# Minibinder designs against a plasmid stabilization protein

The target is a plasmid stabilization protein from Hyphomicrobiales.

Target sequence: MRVELAAKAESDLRDIALFIAADNPARAMSFYEELETACLELARFPERFQVIHSSDGAEIRRRVYGKYVILYRFFKIRIVVLRVVRGSINLDALFDGSDSEI

Starting minibinder: STAREGVAAMRRYNLSDDTIREGLRDLAPLVEPARRRLSGGDLEQAIRELIPFIAKLLARQAKRAAAQQ

Structure prediction before any mutation:
């Protein structure tokens, strides 16, 4: 089972860490590592978390981690982390229209 | 100058020119808020403190991207 982070998810992690680093660089790095670990741990039980959207045989699932949400796709033996965003974000707006690029 | 120091620091992590350029671009939106908090506009010092952090992040992300290919 392999976990891949999409380019947008990598950018999300970097943006979160940089936001924290302006005030607390050590905490920014430790929290980046926590989120990274939470993404990679999806390989253990990839179907544990709630399906929040399903289209064209693709399921998108949500893992809550603190104030953040990890959005990922699990298909066959591959996990792709699509986004890591604040939990207050409107997820319906992310899926309005096409699912191909969230 | 500070931009040259940032490039040199990031090159120590074997980052590509494109990755270094993105890292410096990512710093730009943080610079103005940090400058205001550092009173007196010590922008150079703020950037100097953030460069090792961003270089470390970019290296970690680049290593994962290489492993995913």
């Amino acid at each position: 089972m392999r976990v891949e982070l999409a380019a947008k998810a990598e950018s999300d992690l970097r943006d979160i860490a940089l936001f924290i680093a302006a005030d607390n660089p050590a905490r920014a790095m430790s929290f980046y590592e926590e989120l990274e670990t939470a993404c990679l741990e999806l390989a253990r039980f990839p179907e544990r978390f709630q399906v929040i959207h399903s289209s064209d045989g693709a399921e998108i699932r949500r893992r809550v981690y603190g104030k953040y949400v990890i959005l990922y796709r699990f298909f066959k033996i591959r996990i792709v982390v699509l986004r890591v965003v604040r939990g207050s974000i409107n997820l319906d707006a992310l899926f309005d229209g096409s699912d191909s690029e969230i | 100058s500070t931009a040259r120091e940032g490039v040199a620091a990031m090159r120590r992590y074997n980052l590509s020119d494109d990755t270094i350029r993105e890292g410096l671009r990512d710093l730009a939106p943080l610079v103005e808020p940090a400058r205001r908090r550092l009173s007196g506009g010590d922008l150079e010092q703020a950037i100097r403190e953030l460069i090792p952090f961003i270089a470390k992040l970019l290296a970690r992300q680049a290593k994962r991207a290489a492993a995913q290919q």

All structures here were computed rather than measured, and every statement about binding is a prediction drawn from a modeled interface.

## Around the target's Leu18 and Ala21

The first design combined R37L, L50V and F53Y and was predicted to bind far worse than the starting minibinder, which remained the reference. Originally, the binder's Phe53 lay against the target's Ala17, Leu18, Ala21, Ala28 and Met29, Leu50 touched Ala21, and Arg37 formed a salt bridge with Asp23. The variant could not be placed reliably, so its new contacts were unknown.

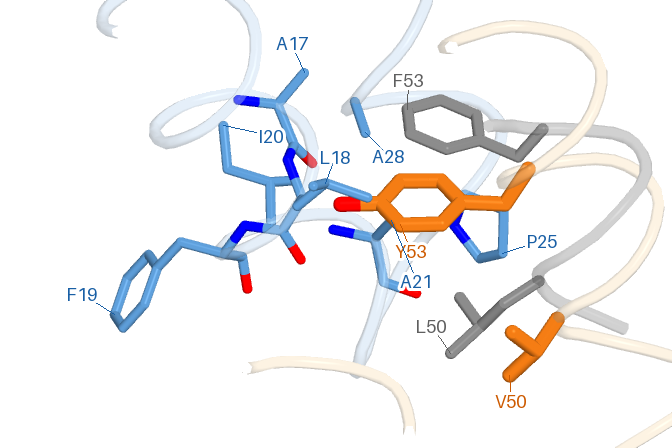
F53Y and L50V overlaid on the reference pose near Leu18, Ala21 and Ala28, with old side chains gray, new ones orange and target residues blue. Here and below, any dashes link polar atoms that lie close in one sampled model; the text goes by what most predictions agree on, which may be fewer bonds.

With L30W, L50E, F53Y and R64K, predicted affinity decreased sharply, and no dependable pose emerged. The binder's Leu30 and Leu50 had covered the target's Leu18 and Ala21. A bulky tryptophan and a charged glutamate may have suited that nonpolar surface poorly.

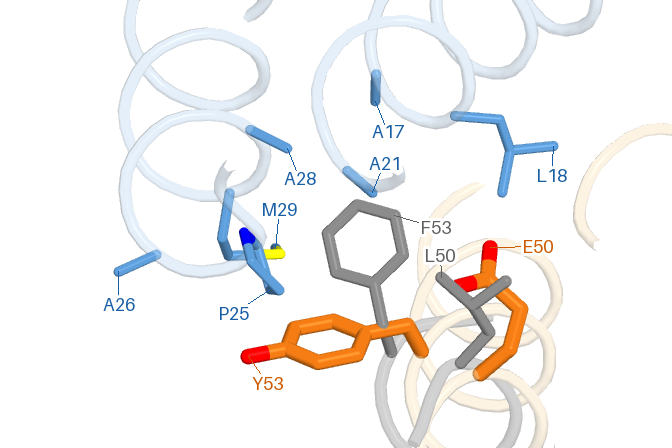
F53Y and L50E overlaid on the reference pose near the target's Ala21, Pro25 and Met29.

R37F, L50M, K56L and L57V together underperformed badly in silico. The binder's Leu57 had reached the target's Arg14 and Tyr32, and Lys56 had rested on Met29. Valine is shorter than leucine and less comfortable in a helix, though the uncertain pose left the cause open.

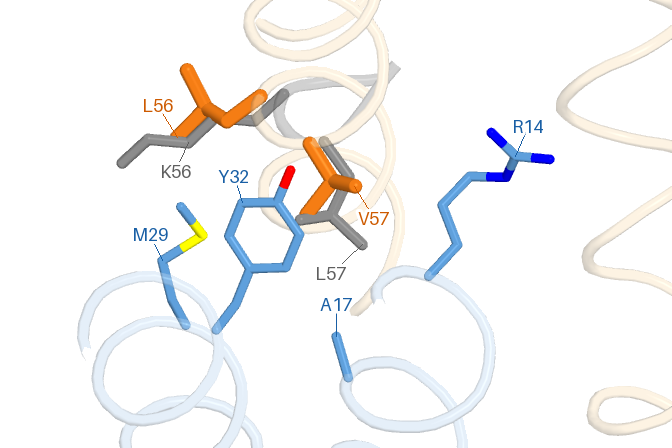
L57V and K56L with the target's Arg14, Met29 and Tyr32.

The design carrying F53Y, L57F and L58K was expected to be a much weaker binder and had no settled placement. The binder's Leu57 and Leu58 had both contacted the target's Arg14. A larger ring could have crowded that arginine, and a lysine could have repelled it.

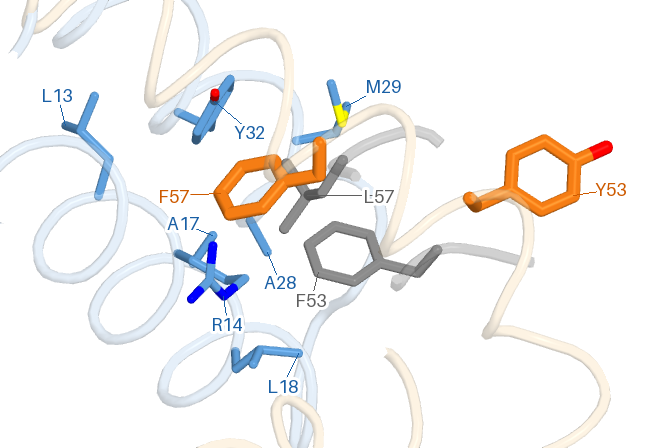
F53Y and L57F overlaid on the reference pose near the target's Arg14, Leu18 and Tyr32.

Next came F53I, L58I and Q61R, which were predicted to bind far worse, with no trustworthy pose. The binder's Gln61 had hydrogen-bonded to the target's Glu10, Arg14 and Tyr32. An amide both donates and accepts hydrogen bonds, whereas arginine only donates. Isoleucine also lacked the broad face of Phe53.

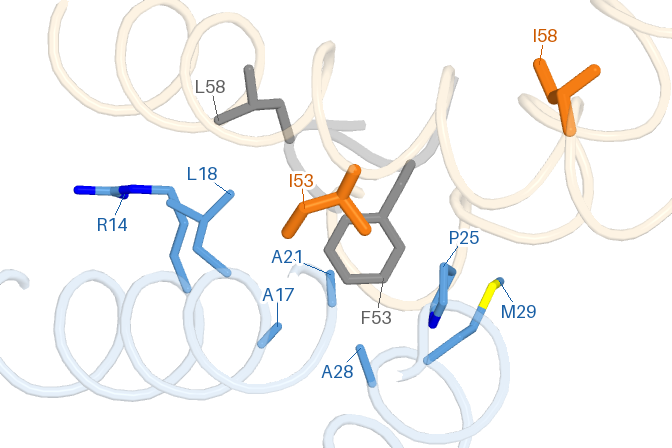
F53I and L58I with the target's Arg14, Leu18 and Ala21.

Predicted affinity fell steeply with D26Y, L30D, F53L and L57V. The set removed the charge that had paired the binder's Asp26 with the target's Arg14, and put an acid where Leu30 had met Leu18. Either could have contributed, but the model gave no firm pose to inspect.

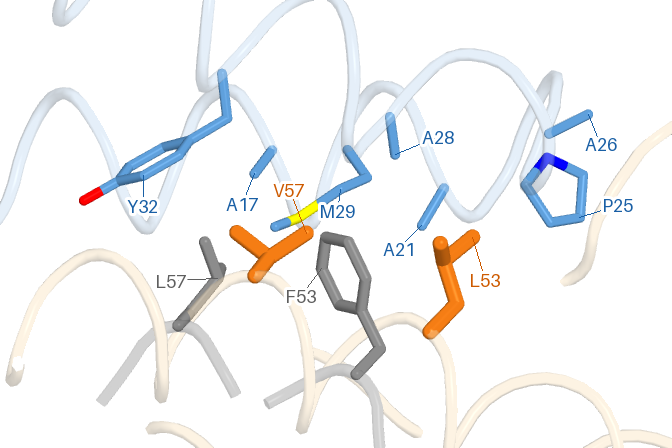
F53L and L57V with the target's Ala17, Met29 and Tyr32.

L30R, R37L, F53P and L58Q also gave a design expected to be much weaker, with an unresolved position. Proline lacks a backbone amide hydrogen, so it may have distorted the binder's helix 3 while giving up the ring that had covered the target's hydrophobic patch.

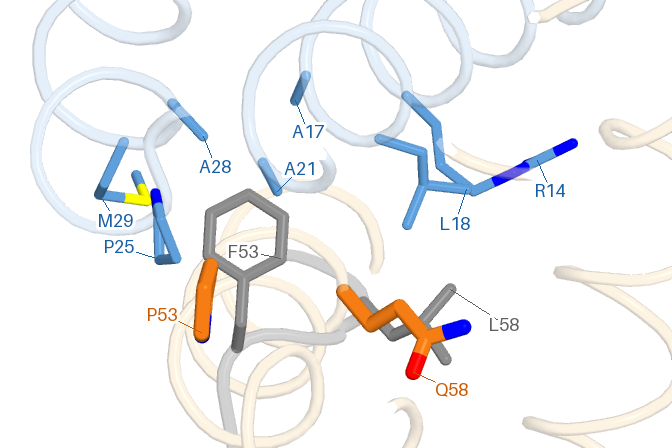
F53P and L58Q with the target's Arg14, Leu18 and Ala21.

A design with F53Y, I54F, R60H and Q61N underperformed by a wide margin in silico and did not dock convincingly. The binder's Ile54 had touched the target's Arg14 and Leu18, and Arg60 had formed salt bridges with Glu33 and Glu36. Tyr53 had now featured repeatedly in large losses, but always with other substitutions, so its hydroxyl could not be singled out.

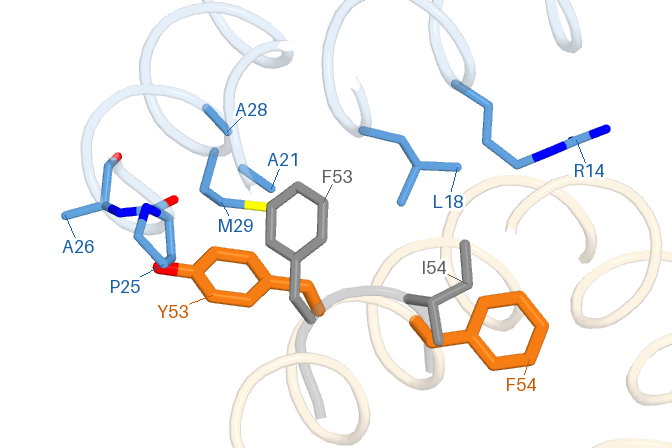
F53Y and I54F overlaid on the reference pose near the target's Arg14, Leu18 and Met29.

The combination L50N, F53R and L57Q was predicted to bind far worse. It turned a hydrophobic stripe on the binder's helix 3 polar. No clear pose resulted, plausibly because polar groups give up water for little return against the target's alanines, Leu18 and Met29.

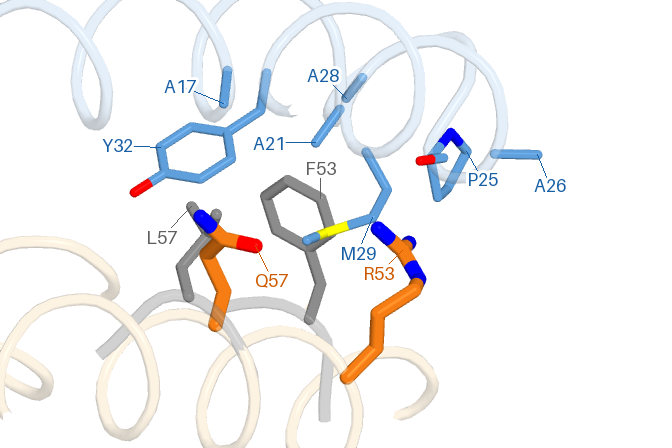
F53R and L57Q overlaid on the reference pose near the target's Ala21, Met29 and Tyr32.

For F53L, L58F and Q61R, predicted affinity again dropped heavily and the placement was doubtful. Leucine kept binder position 53 nonpolar but offered less surface, while both other substitutions enlarged side chains that had contacted the target's Arg14. Shape may therefore have mattered alongside hydrophobicity.

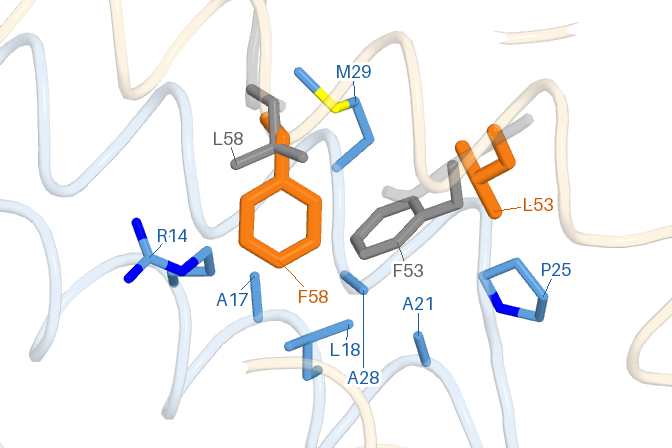
F53L and L58F overlaid on the reference pose near the target's Arg14, Leu18 and Ala21.

## Helix 3 and the target's Glu10 and Glu36

K56L, R60M, Q61M and Q68E yielded a much weaker predicted binder with no reliable pose. The methionines could not reproduce the salt bridges of the binder's Arg60 or the hydrogen bonds of Gln61. Gln68 had bonded to the backbone of the target's Leu5 and lain beside Glu4, a potentially awkward neighbor for another glutamate.

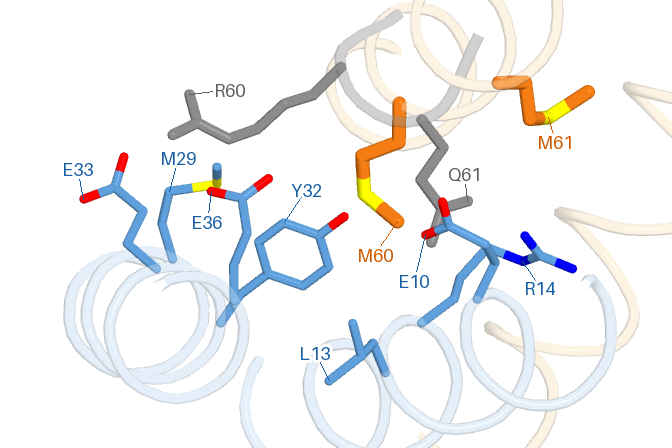
R60M and Q61M overlaid on the reference pose near the target's Glu10, Tyr32 and Glu36.

With R37K, L50F, L57V and R64L, the design was predicted to bind far worse. The binder's Arg64 had linked the target's Glu10 and Glu36 through salt bridges and hydrogen-bonded to Tyr32. Leucine could do neither, which offered a plausible explanation, although the pose was too uncertain to check it.

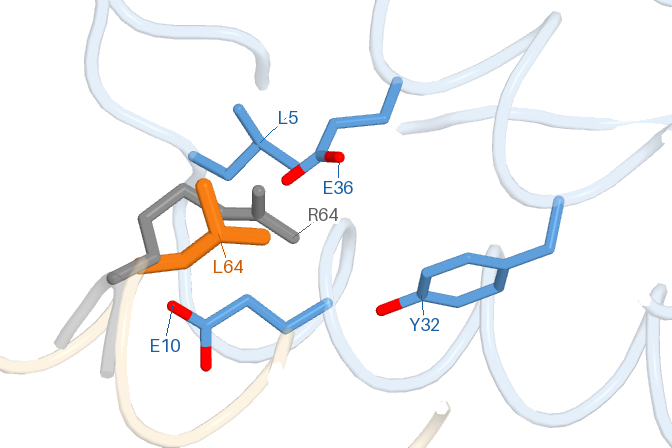
R64L with the target's Leu5, Glu10, Tyr32 and Glu36.

L50G, Q61H and Q68H underperformed severely in silico, leaving the binding mode undefined. Glycine removed the side chain that had met the target's Ala21. The rigid histidine rings may have missed the backbone of the target's Glu10 and Leu5, which the binder's flexible glutamines had reached.

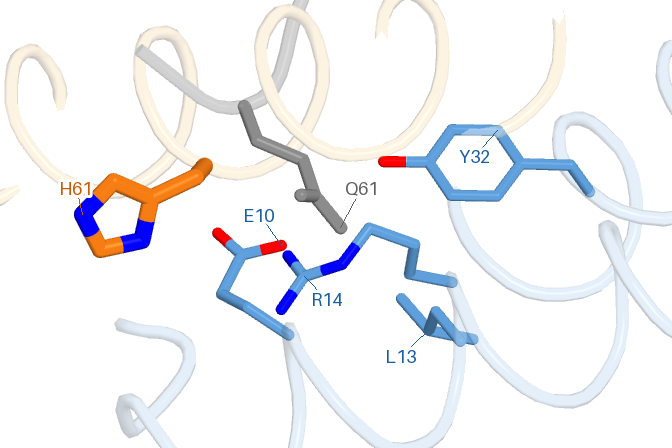
Q61H overlaid on the reference pose near the target's Glu10, Arg14 and Tyr32.

## Helix 2 and the neighboring face of helix 3

The design with D26W, L30N, L50F and F53W was expected to be far weaker and had no credible pose. Beyond removing the acid that had paired with the target's Arg14, it enlarged binder residues that had both rested on Ala21. That surface may have had little room for bigger rings.

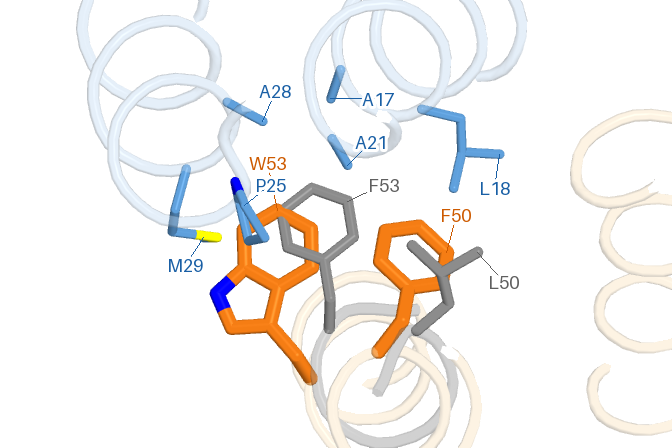
F53W and L50F overlaid on the reference pose near the target's Leu18, Ala21 and Pro25.

D26F, R37Q and Q61P decreased predicted affinity plainly, though less drastically, and the starting design stayed the reference. The binder's Phe26 leaned on the target's Arg14 and Leu18 without the old salt bridge, Gln37 made no lasting contact, and Pro61 touched Glu10 without hydrogen bonding. The binder's Leu57 gained contact with Ala17 and Leu18, but Leu30 left Leu18 and Leu50 left Ala21. The new nonpolar contacts apparently did not repay these losses.

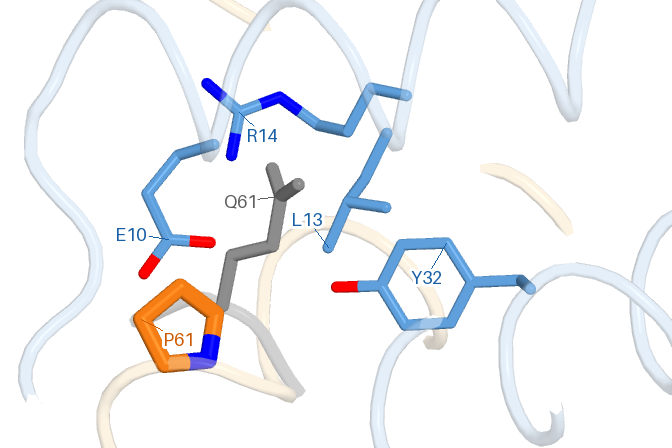
Q61P with the target's Glu10, Arg14 and Tyr32.

R37K, A46R, K56R and R60S gave a design predicted to bind better, and it became the reference. The binder's Arg46 hydrogen-bonded to the backbone of the target's Ala22, where alanine had made no steady contact. Arg56 kept the contact with Met29 and took over the Glu33 salt bridge from position 60, where serine now hydrogen-bonded to Tyr32. Lys37 had no consistent partner, and the binder's Gln61 lost its bond to Tyr32, but Leu30, Leu50 and Leu57 gained contact with the target's Ala22, Pro25 and Ala17, respectively. The arginines' reach may have helped, although no substitution was tested alone.

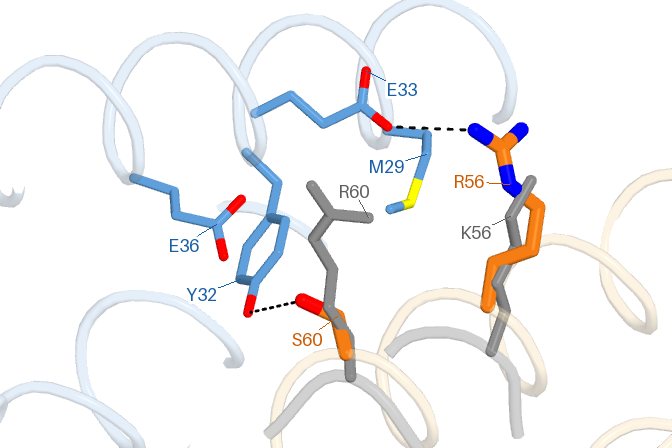
R60S and K56R with the target's Met29, Tyr32, Glu33 and Glu36.

Added to this reference, L30F, L50W, L57W and Q68K lowered predicted affinity greatly and were discarded. The binder's leucines had fitted against the target's Ala17, Ala21, Pro25 and neighboring residues. Aromatic replacements may have held the helices apart, though no dependable pose was available to show it.

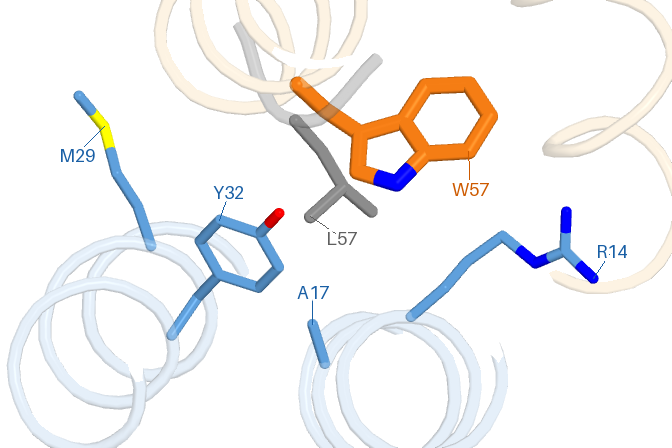
L57W with the target's Arg14, Ala17, Met29 and Tyr32.

The design adding T2P, P33D and A59G to the same reference outperformed it by a large margin in silico and was kept. None of these binder positions had held a steady contact, and afterward only Asp33 grazed the target, at Ala22. The binder's Arg46 gained contact with Pro25, while Leu30 lost Leu18 and Leu50 lost Ala21. These contacts did not explain the gain. Removing a proline from helix 2 might have improved its geometry, but that remained a guess.

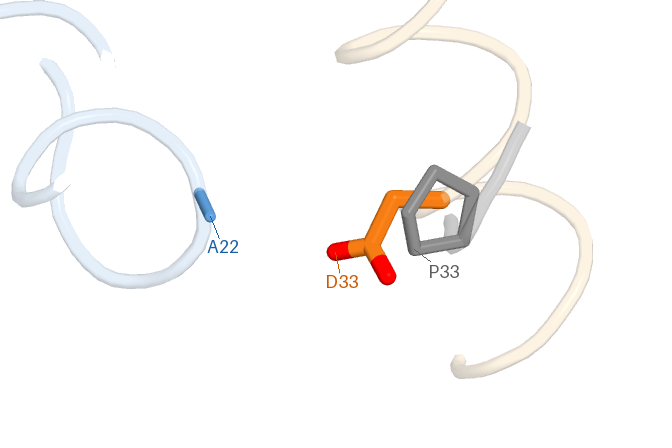
P33D with the target's Ala22.

## The whole interface

That design was the best overall, with a confidently modeled interface, and was predicted to bind far better than the start. It carried T2P, P33D, R37K, A46R, K56R, A59G and R60S.

Final minibinder: SPAREGVAAMRRYNLSDDTIREGLRDLAPLVEDARRKLSGGDLEQRIRELIPFIARLLGSQAKRAAAQQ

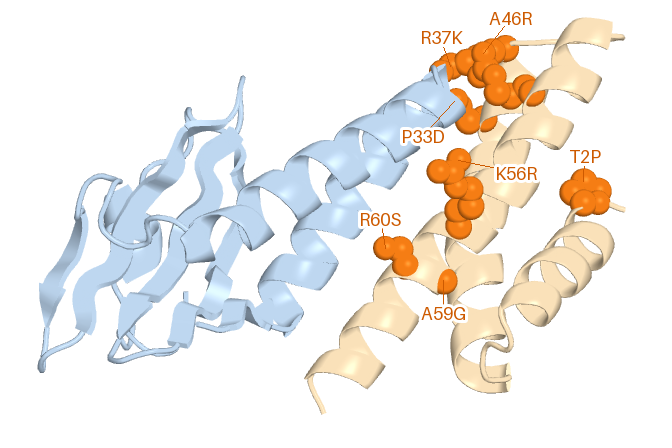
The final complex, with the target pale blue, the binder pale orange and side chains that differ from the start as orange spheres.

The predictions favored a hydrophobic center of moderate size. The binder's Phe53 covered the target's Ala17, Leu18, Ala21, Pro25, Ala28 and Met29, flanked by leucines at 30, 50 and 57. Every design replacing Phe53 was predicted to bind far worse, although each carried other substitutions too.

Around that center, the models favored complementary charges: the binder's Asp26 against the target's Arg14, Lys37 against Asp23 (a salt bridge present in the final model), Arg56 against Glu33, and Arg64 between Glu10 and Glu36. Long hydrogen-bonding side chains anchored the target's backbone, with Arg46 at Ala22 and Asp23, Gln61 at Glu10, and Gln68 at Leu5. Position 60 tolerated serine when Arg56 was present.

With the caveat that substitutions always came in groups, the predictions argued against polar, smaller or bulkier replacements in the hydrophobic center, and against disturbing Gln61, Arg64 or Gln68. They favored keeping those anchors while exploring the rim and positions with little direct contact.